Interviewer: What surface of the target does the binder cover?

Designer: The target is a MoaB/Mog domain-containing protein from an Oscillospiraceae bacterium. The minibinder lies across a helix and the neighbouring strands, where hydrophobic side chains mix with serines and charged groups. Structures and binding changes alike are computed here, and none is confirmed by measurement.

Interviewer: The target sequence is MNKMKCDLIFYLARRTSYCEKALKKQLEELSLGLNQVTASTTPVMLGEKLIESLNRCNLVFIIGGLGFTGKNGLSDVLSMALSATKVTSSDIRKLKNNVGKQYGYLIRCGKQMIVALPDKPEELSEMFSPALVKCIKDTYSIQ

The starting binder, our first template, is MKTKQQIEDEKIAEEIVKLVKEGTEEGLKKADKIIESLSPKQRIRVVRLLVRMGEIEYAMQHAPPPEPYENYEDFKLN

A model of the two together, with the target as the first chain:
């Protein structure tokens, strides 16, 4: 039985080695593996990396960019990347952050899923609530 | 899968959004000039794209948390 793989994209992220370690711990508990880890510092590059990642993995994590307002913020990049899709309000959920002030995001489109997380490892770990874990397990039929 | 047309339309929409978000009279004037320069068919596509971007931004801003009872409806494919 092969372990399903997902991609990770860092966007305007700090503490990347600590965040990657924290994410890997959560993925291990979900029986998921990392495929490719990439990084972006611009909205255009992030959009391109996201499309590339979704072509090779159904599940993509984006770490960083949540604290930025205006044109470089993650919500602006996602609004453009999703503008050509049929994603609606029912496909989007906020991930509660009990440690910090930044919400994460869960975006579902059929078998594809984008999970946006903060670039602070303790906040990232806390955002893997039972609801998020169940959503991932149910979507990908993980025991 | 994006066509050349889709890529061009997205670049134009991105520029318009950038100009509008600057919040200056000059930025708004430039955005209007770009829209006026488009062919009728391209203008319709770009305006629809701008509307979609706004809808998605609004949805993200007002999104609820994941369902606490763990009963999710299937999402439709794009």
């Amino acid at each position: 039985m092969n372990k399903m793989k997902c991609d990770l994209i860092f966007y305007l992220a700090r503490r990347t080695s600590y965040c990657e370690k924290a994410l890997k711990k959560q993925l291990e508990e979900l029986s998921l593996g990392l495929n490719q880890v990439t990084a972006s510092t611009t909205p255009v590059m992030l959009g391109e990396k996201l499309i590339e990642s979704l072509n090779r993995c159904n599940l993509v994590f984006i770490i960083g960019g949540l604290g930025f307002t205006g044109k470089n913020g993650l919500s602006d990049v996602l609004s453009m990347a999703l503008s050509a899709t049929k994603v609606t309000s029912s496909d989007i959920r906020k991930l509660k952050n009990n440690v910090g002030k930044q919400y994460g995001y869960l975006i579902r489109c059929g078998k594809q899923m984008i999970v946006a997380l903060p670039d602070k490892p303790e906040e990232l770990s806390e955002m893997f609530s039972p609801a998020l874990v169940k959503c991932i397990k149910d979507t990908y039929s993980i025991q | 899968m994006k066509t050349k047309q889709q890529i061009e339309d997205e670049k134009i929409a991105e520029e318009i959004v950038k100009l509008v978000k600057e919040g200056t009279e000059e930025g708004l004037k430039k955005a209007d000039k770009i829209i006026e320069s488009l062919s009728p068919k391209q203008r319709i596509r770009v305006v629809r794209l701008l509307v979609r971007m706004g809808e998605i931004e609004y949805a993200m801003q007002h999104a609820p948390p994941p369902e606490p009872y763990e009963n999710y409806e299937d999402f439709k494919l794009n």

Each round is compared with the template, the best design so far. What does K18G/E70Y do?

Designer: Binder K18 sits in helix 1 near the target's similarly charged K71, while loop residue E70 has no consistent partner. The pair is predicted to bind more weakly. No reliable placement emerges, so neither replacement can be singled out.

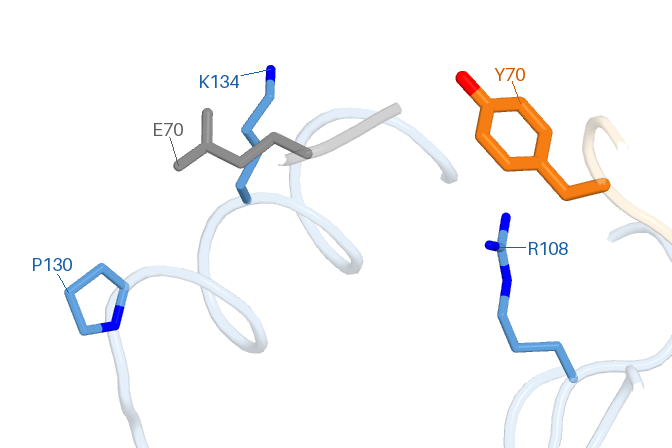
E70Y overlaid on the template's pose near target R108, P130 and K134, with the old side chain gray, the new one orange and target residues blue. The close-ups each come from a single predicted structure, whose polar contacts are dashed; some don't hold up in repeat predictions, and the text doesn't count them.

Interviewer: And K18W/A63Q?

Designer: K18 changes along with A63, a loop residue resting against target I92 and R93. The modelled interface deteriorates, and the binder's position becomes uncertain. Glutamine may crowd that spot, though tryptophan could also be responsible.

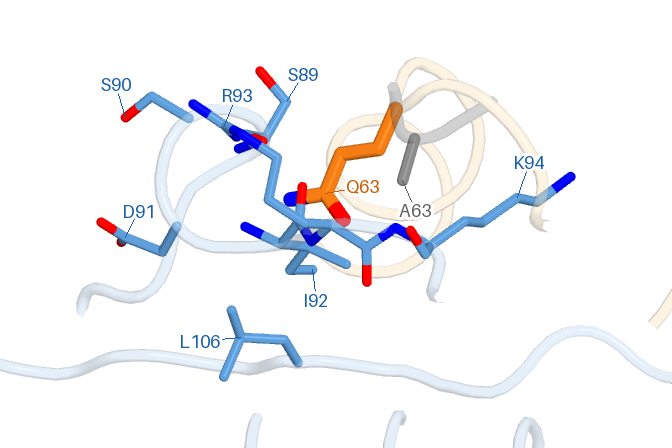
A63Q overlaid on the template's pose, near target I92, R93 and K94.

Interviewer: What about A63V alone?

Designer: Valine replaces that same alanine beside target I92 and R93. It is predicted to destabilize the complex, leaving no dependable pose. Both larger residues tried here appear in losing designs, which suggests little spare room.

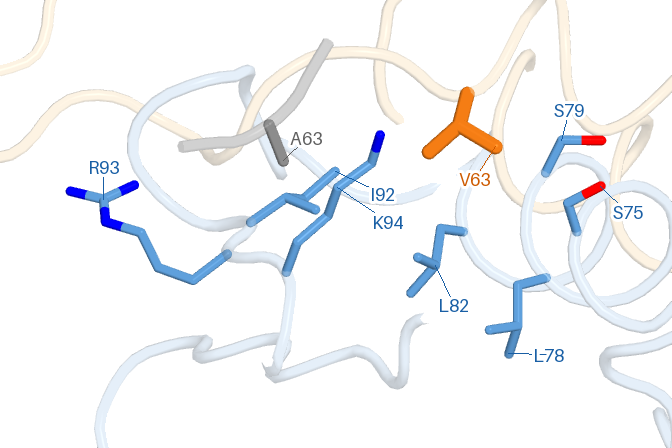
A63V overlaid on the template's pose, with target residues including I92, R93 and K94.

Interviewer: How does V51P fare?

Designer: Binder V51, in helix 3, makes no regular contact with the target. The variant is less likely to bind, by the model, and cannot be placed with assurance. Proline lacks the amide hydrogen a helix needs, so it probably disturbs the binder's own structure.

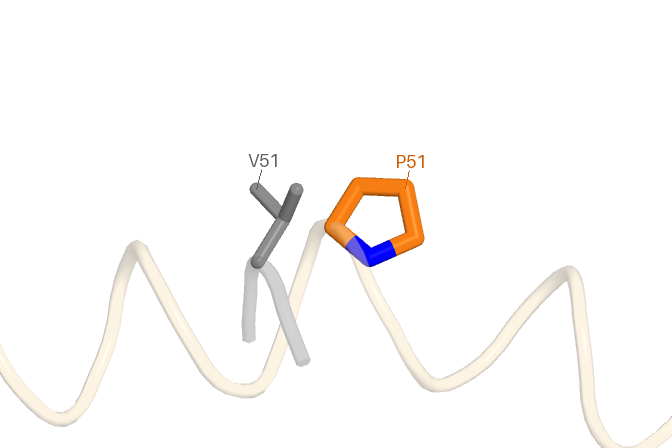
V51P, with no target residue close enough to draw.

Interviewer: What happens with M60W?

Designer: M60 extends from binder helix 4 into a pocket formed by target S75, L78, I92 and Y105. The result is a predicted loss, with no trustworthy pose. Tryptophan's rigid double ring may not fit where flexible methionine does.

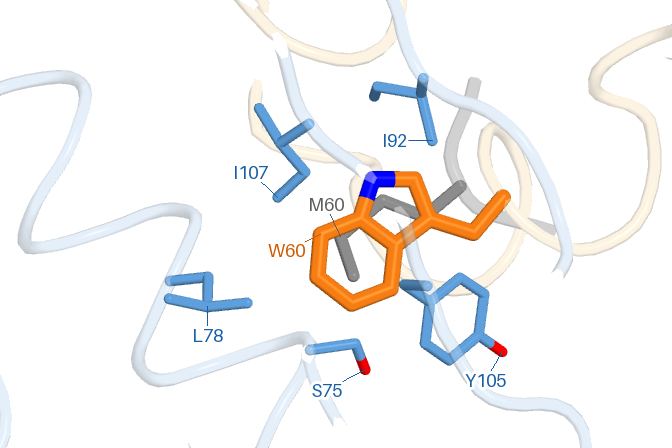
M60W among target S75, L78, I92, Y105 and I107.

Interviewer: And I56L/A59P?

Designer: Both are in helix 4, I56 against target S79 and L82, and A59 against target S89. Together they are predicted to weaken binding, and the docking is unresolved. Proline could distort the helix, but leucine's different shape may matter too.

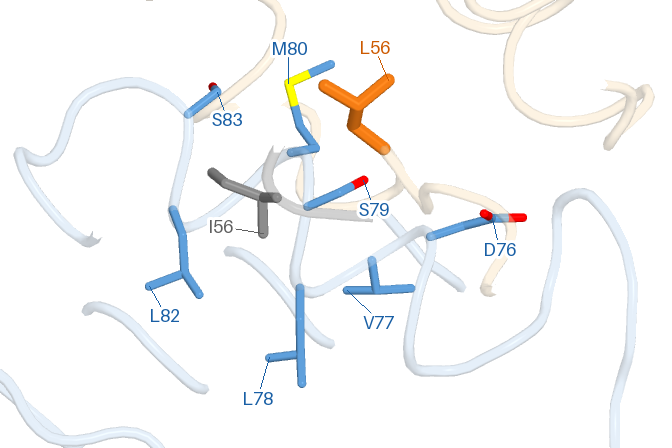
I56L overlaid on the template's pose, near target S79, L82 and S83.

Interviewer: What about A13M/N78V?

Designer: Binder A13, in helix 1, only grazes target M80, and N78, at the end of the tail, has no lasting contact. The modelled interface deteriorates, with no convincing placement. Such sparse starting contacts don't explain why.

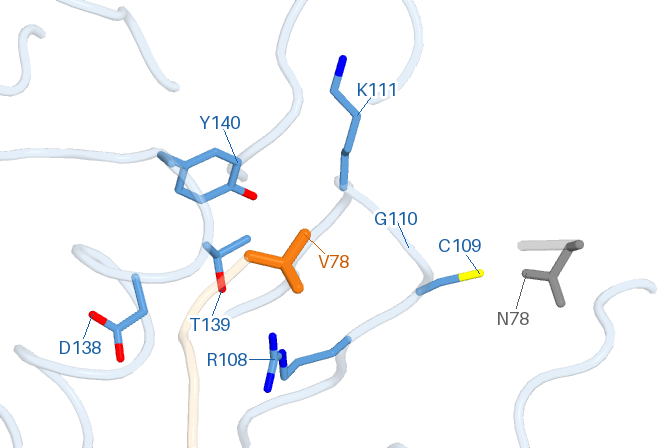
N78V overlaid on the template's pose, near target C109, G110 and T139.

Interviewer: What does M60F do?

Designer: It replaces the methionine nestled among target S75, L78, I92 and Y105. This is predicted to destabilize the complex, and the pose is again uncertain. With two aromatic residues losing, the pocket seems to prefer a slender, flexible chain.

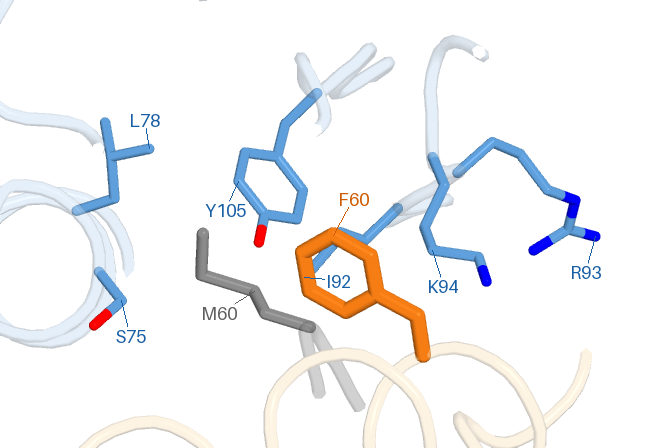
M60F beside target S75, L78, I92 and Y105.

Interviewer: And R52K/P66L?

Designer: R52, in helix 3, leans on target S83 and hydrogen-bonds to the backbone of T85 and V87. P66, in the loop after helix 4, touches target R93, L95 and A131. The pair is predicted to bind far more tightly and becomes the template.

Interviewer: What changes at the interface?

Designer: The binder shifts. L66 keeps proline's partners, adds target L106, L132 and C135, and forms a backbone hydrogen bond with K94. K52 merely brushes target T88 and S89. Binder R48 gains a salt bridge to target D91 and binder I44 meets R93, while helix 1 loses contacts with target M80 and D76. Leucine plausibly fills a hydrophobic patch and supplies the amide hydrogen proline lacks, but neither replacement is tested alone.

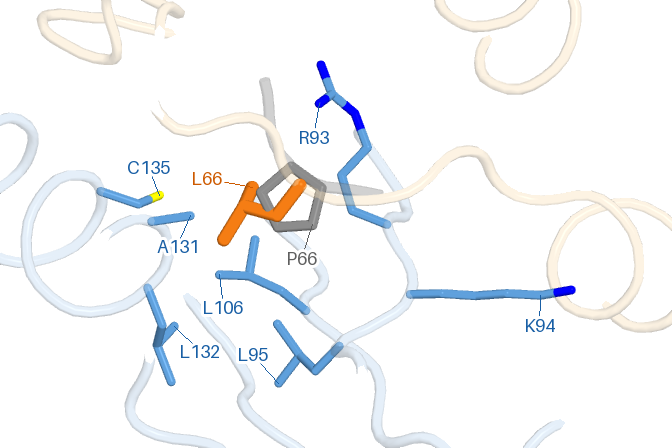
P66L among target R93, K94, L95, L106, A131, L132 and C135.

Interviewer: How does E67K fare on that template?

Designer: Loop residue E67 makes only glancing contact with target R93 and A131. The variant is much less likely to bind, by the model, and has no credible pose. Reversing the charge near R93 may introduce repulsion, though such light contacts hardly explain so large a change.

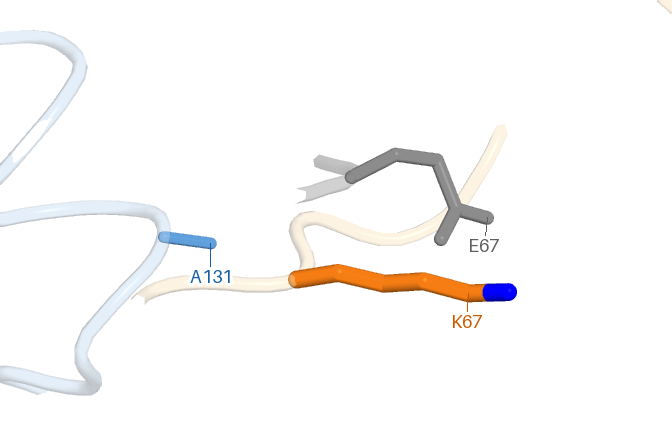
E67K overlaid on the template's pose, near target A131.

Interviewer: What about E57R?

Designer: E57, in helix 4, now touches target S75 and lies near D76, another acid. The modelled interface improves, and this becomes the template. R57 forms a salt bridge with D76, and its backbone hydrogen-bonds to target S79. Binder I56 and M60 also gain contacts along that target helix. Turning repulsion into attraction probably draws the two helices together.

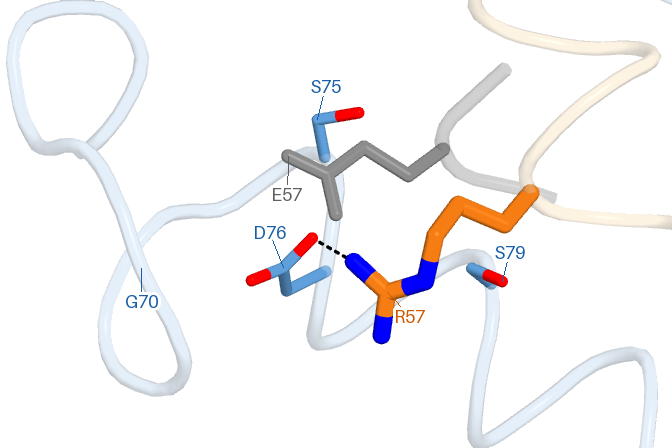
E57R near target G70, S75, D76 and S79.

Interviewer: And R57G/N71K?

Designer: R57 holds those links to target D76 and S79, while binder N71, in the tail, skims target K134 and D138. The predicted loss is large, and no clear pose remains. Glycine removes the salt bridge and may loosen helix 4, although the lysine's share is unknown.

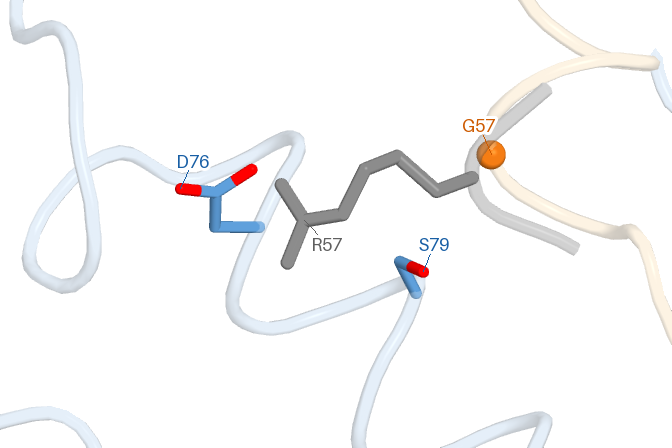
R57G overlaid on the template's pose, near target D76 and S79.

Interviewer: What happens with L66T/N71K?

Designer: L66 lies against target R93, L95, A131, L132 and C135, and N71 is again at the fringe, by K134 and D138. The pair is predicted to bind more weakly. T66 hydrogen-bonds to target K94 but retains only A131 from leucine's partners, and the new lysine just reaches D138. Binder Y69 gains contacts, while K52, R57 and E70 lose some. Lost hydrophobic coverage is a likely cause, though it isn't isolated.

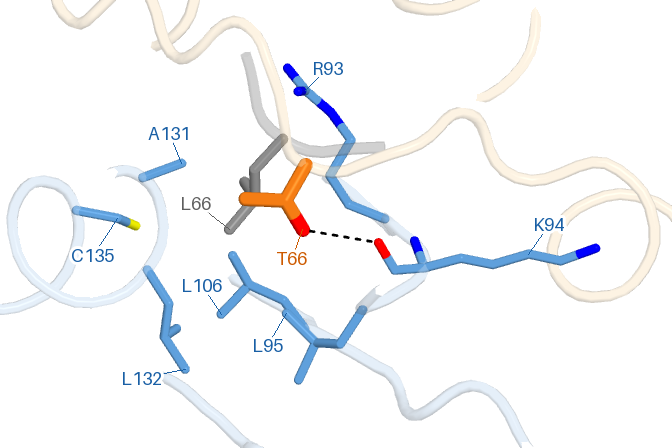
L66T with target residues including K94, L95, A131, L132 and C135.

Interviewer: What does P64E do?

Designer: Loop residue P64 rests against target R93 and shares a backbone hydrogen bond with K94. The replacement is predicted to destabilize the complex. E64 keeps that bond and adds one from its backbone to R93, but forms no salt bridge. Proline's ring may matter both for packing and for stiffening the loop.

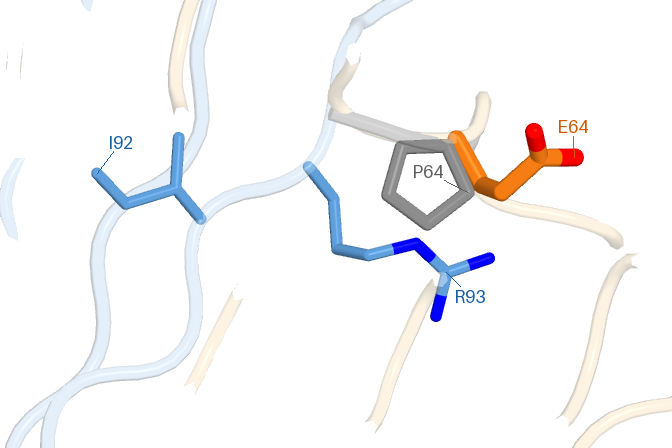
P64E beside target I92 and R93.

Interviewer: And D32E?

Designer: Binder D32, in helix 2, has no persistent contact with the target. Binding is less likely, by the model. E32 finds no partner either, and small gains and losses appear elsewhere, around R57 and the loop. The contacts offer no clear explanation.

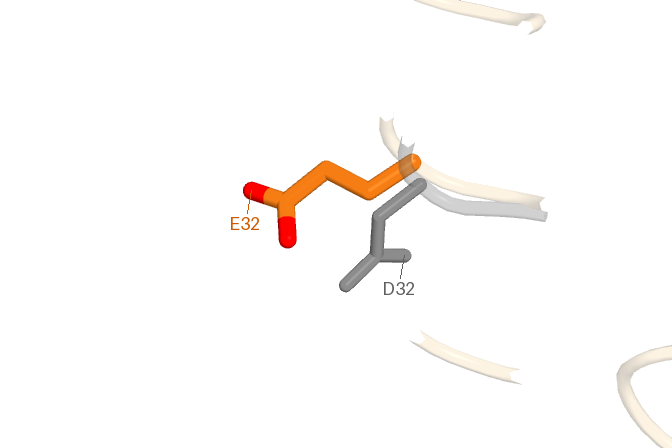
D32E, with no target residue close enough to draw.

Interviewer: How about P65E?

Designer: Binder P65 touches target K96, and its backbone hydrogen-bonds to R93. This is a predicted loss. E65 stays against K96 and gains a hydrogen bond to target Y103, but the bond to R93 disappears, as does binder L66's contact with C135. A more flexible loop may cost more than the new contact returns.

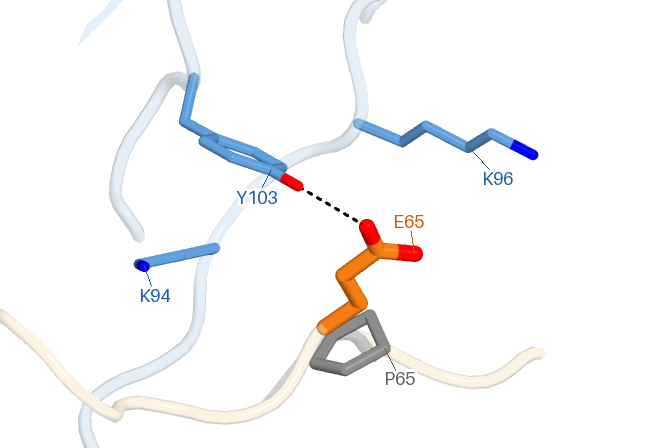
P65E near target K94, K96 and Y103.

Interviewer: Which design comes out best overall?

Designer: The one carrying R52K/E57R/P66L, which is predicted to bind far more tightly than the start and has a confidently modelled interface.

Its sequence is MKTKQQIEDEKIAEEIVKLVKEGTEEGLKKADKIIESLSPKQRIRVVRLLVKMGEIRYAMQHAPPLEPYENYEDFKLN

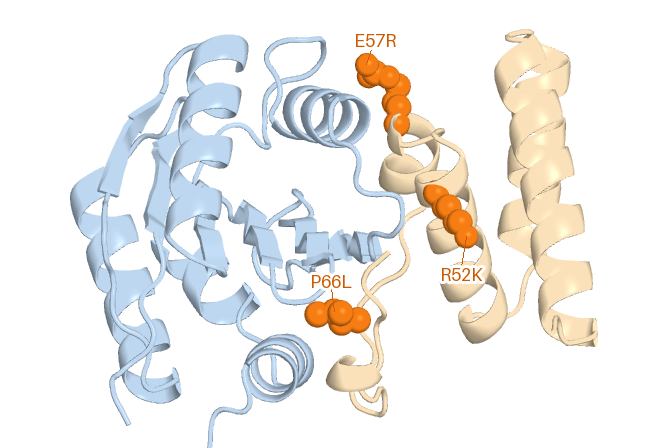
The final complex, with the target pale blue, the binder pale orange and the side chains that differ from the start as orange spheres.

Interviewer: So what does this target want from a binder?

Designer: Along the target's helix, the predictions favor a positive side chain at binder position 57, facing D76, and flexible methionine at 60, in the pocket by L78, I92 and Y105. Binder I56 covers target L82 alongside them.

Beside the target's strand, they favor small alanine at 63 and prolines at 64 and 65, with the loop's backbone bonded to R93 and K94. The best design also has leucine at 66, against target L95, L132 and C135, and lysine at 52, though their contributions aren't separated. Binder R48 pairs with target D91, and the tail's Y72 and F75 lie by target R108, but those positions are untested.

The predictions argue against aromatic rings at 60, extra bulk at 63, an acid at 57, lysine at 67, glutamate in place of the prolines at 64 and 65, and proline within the binder's helices.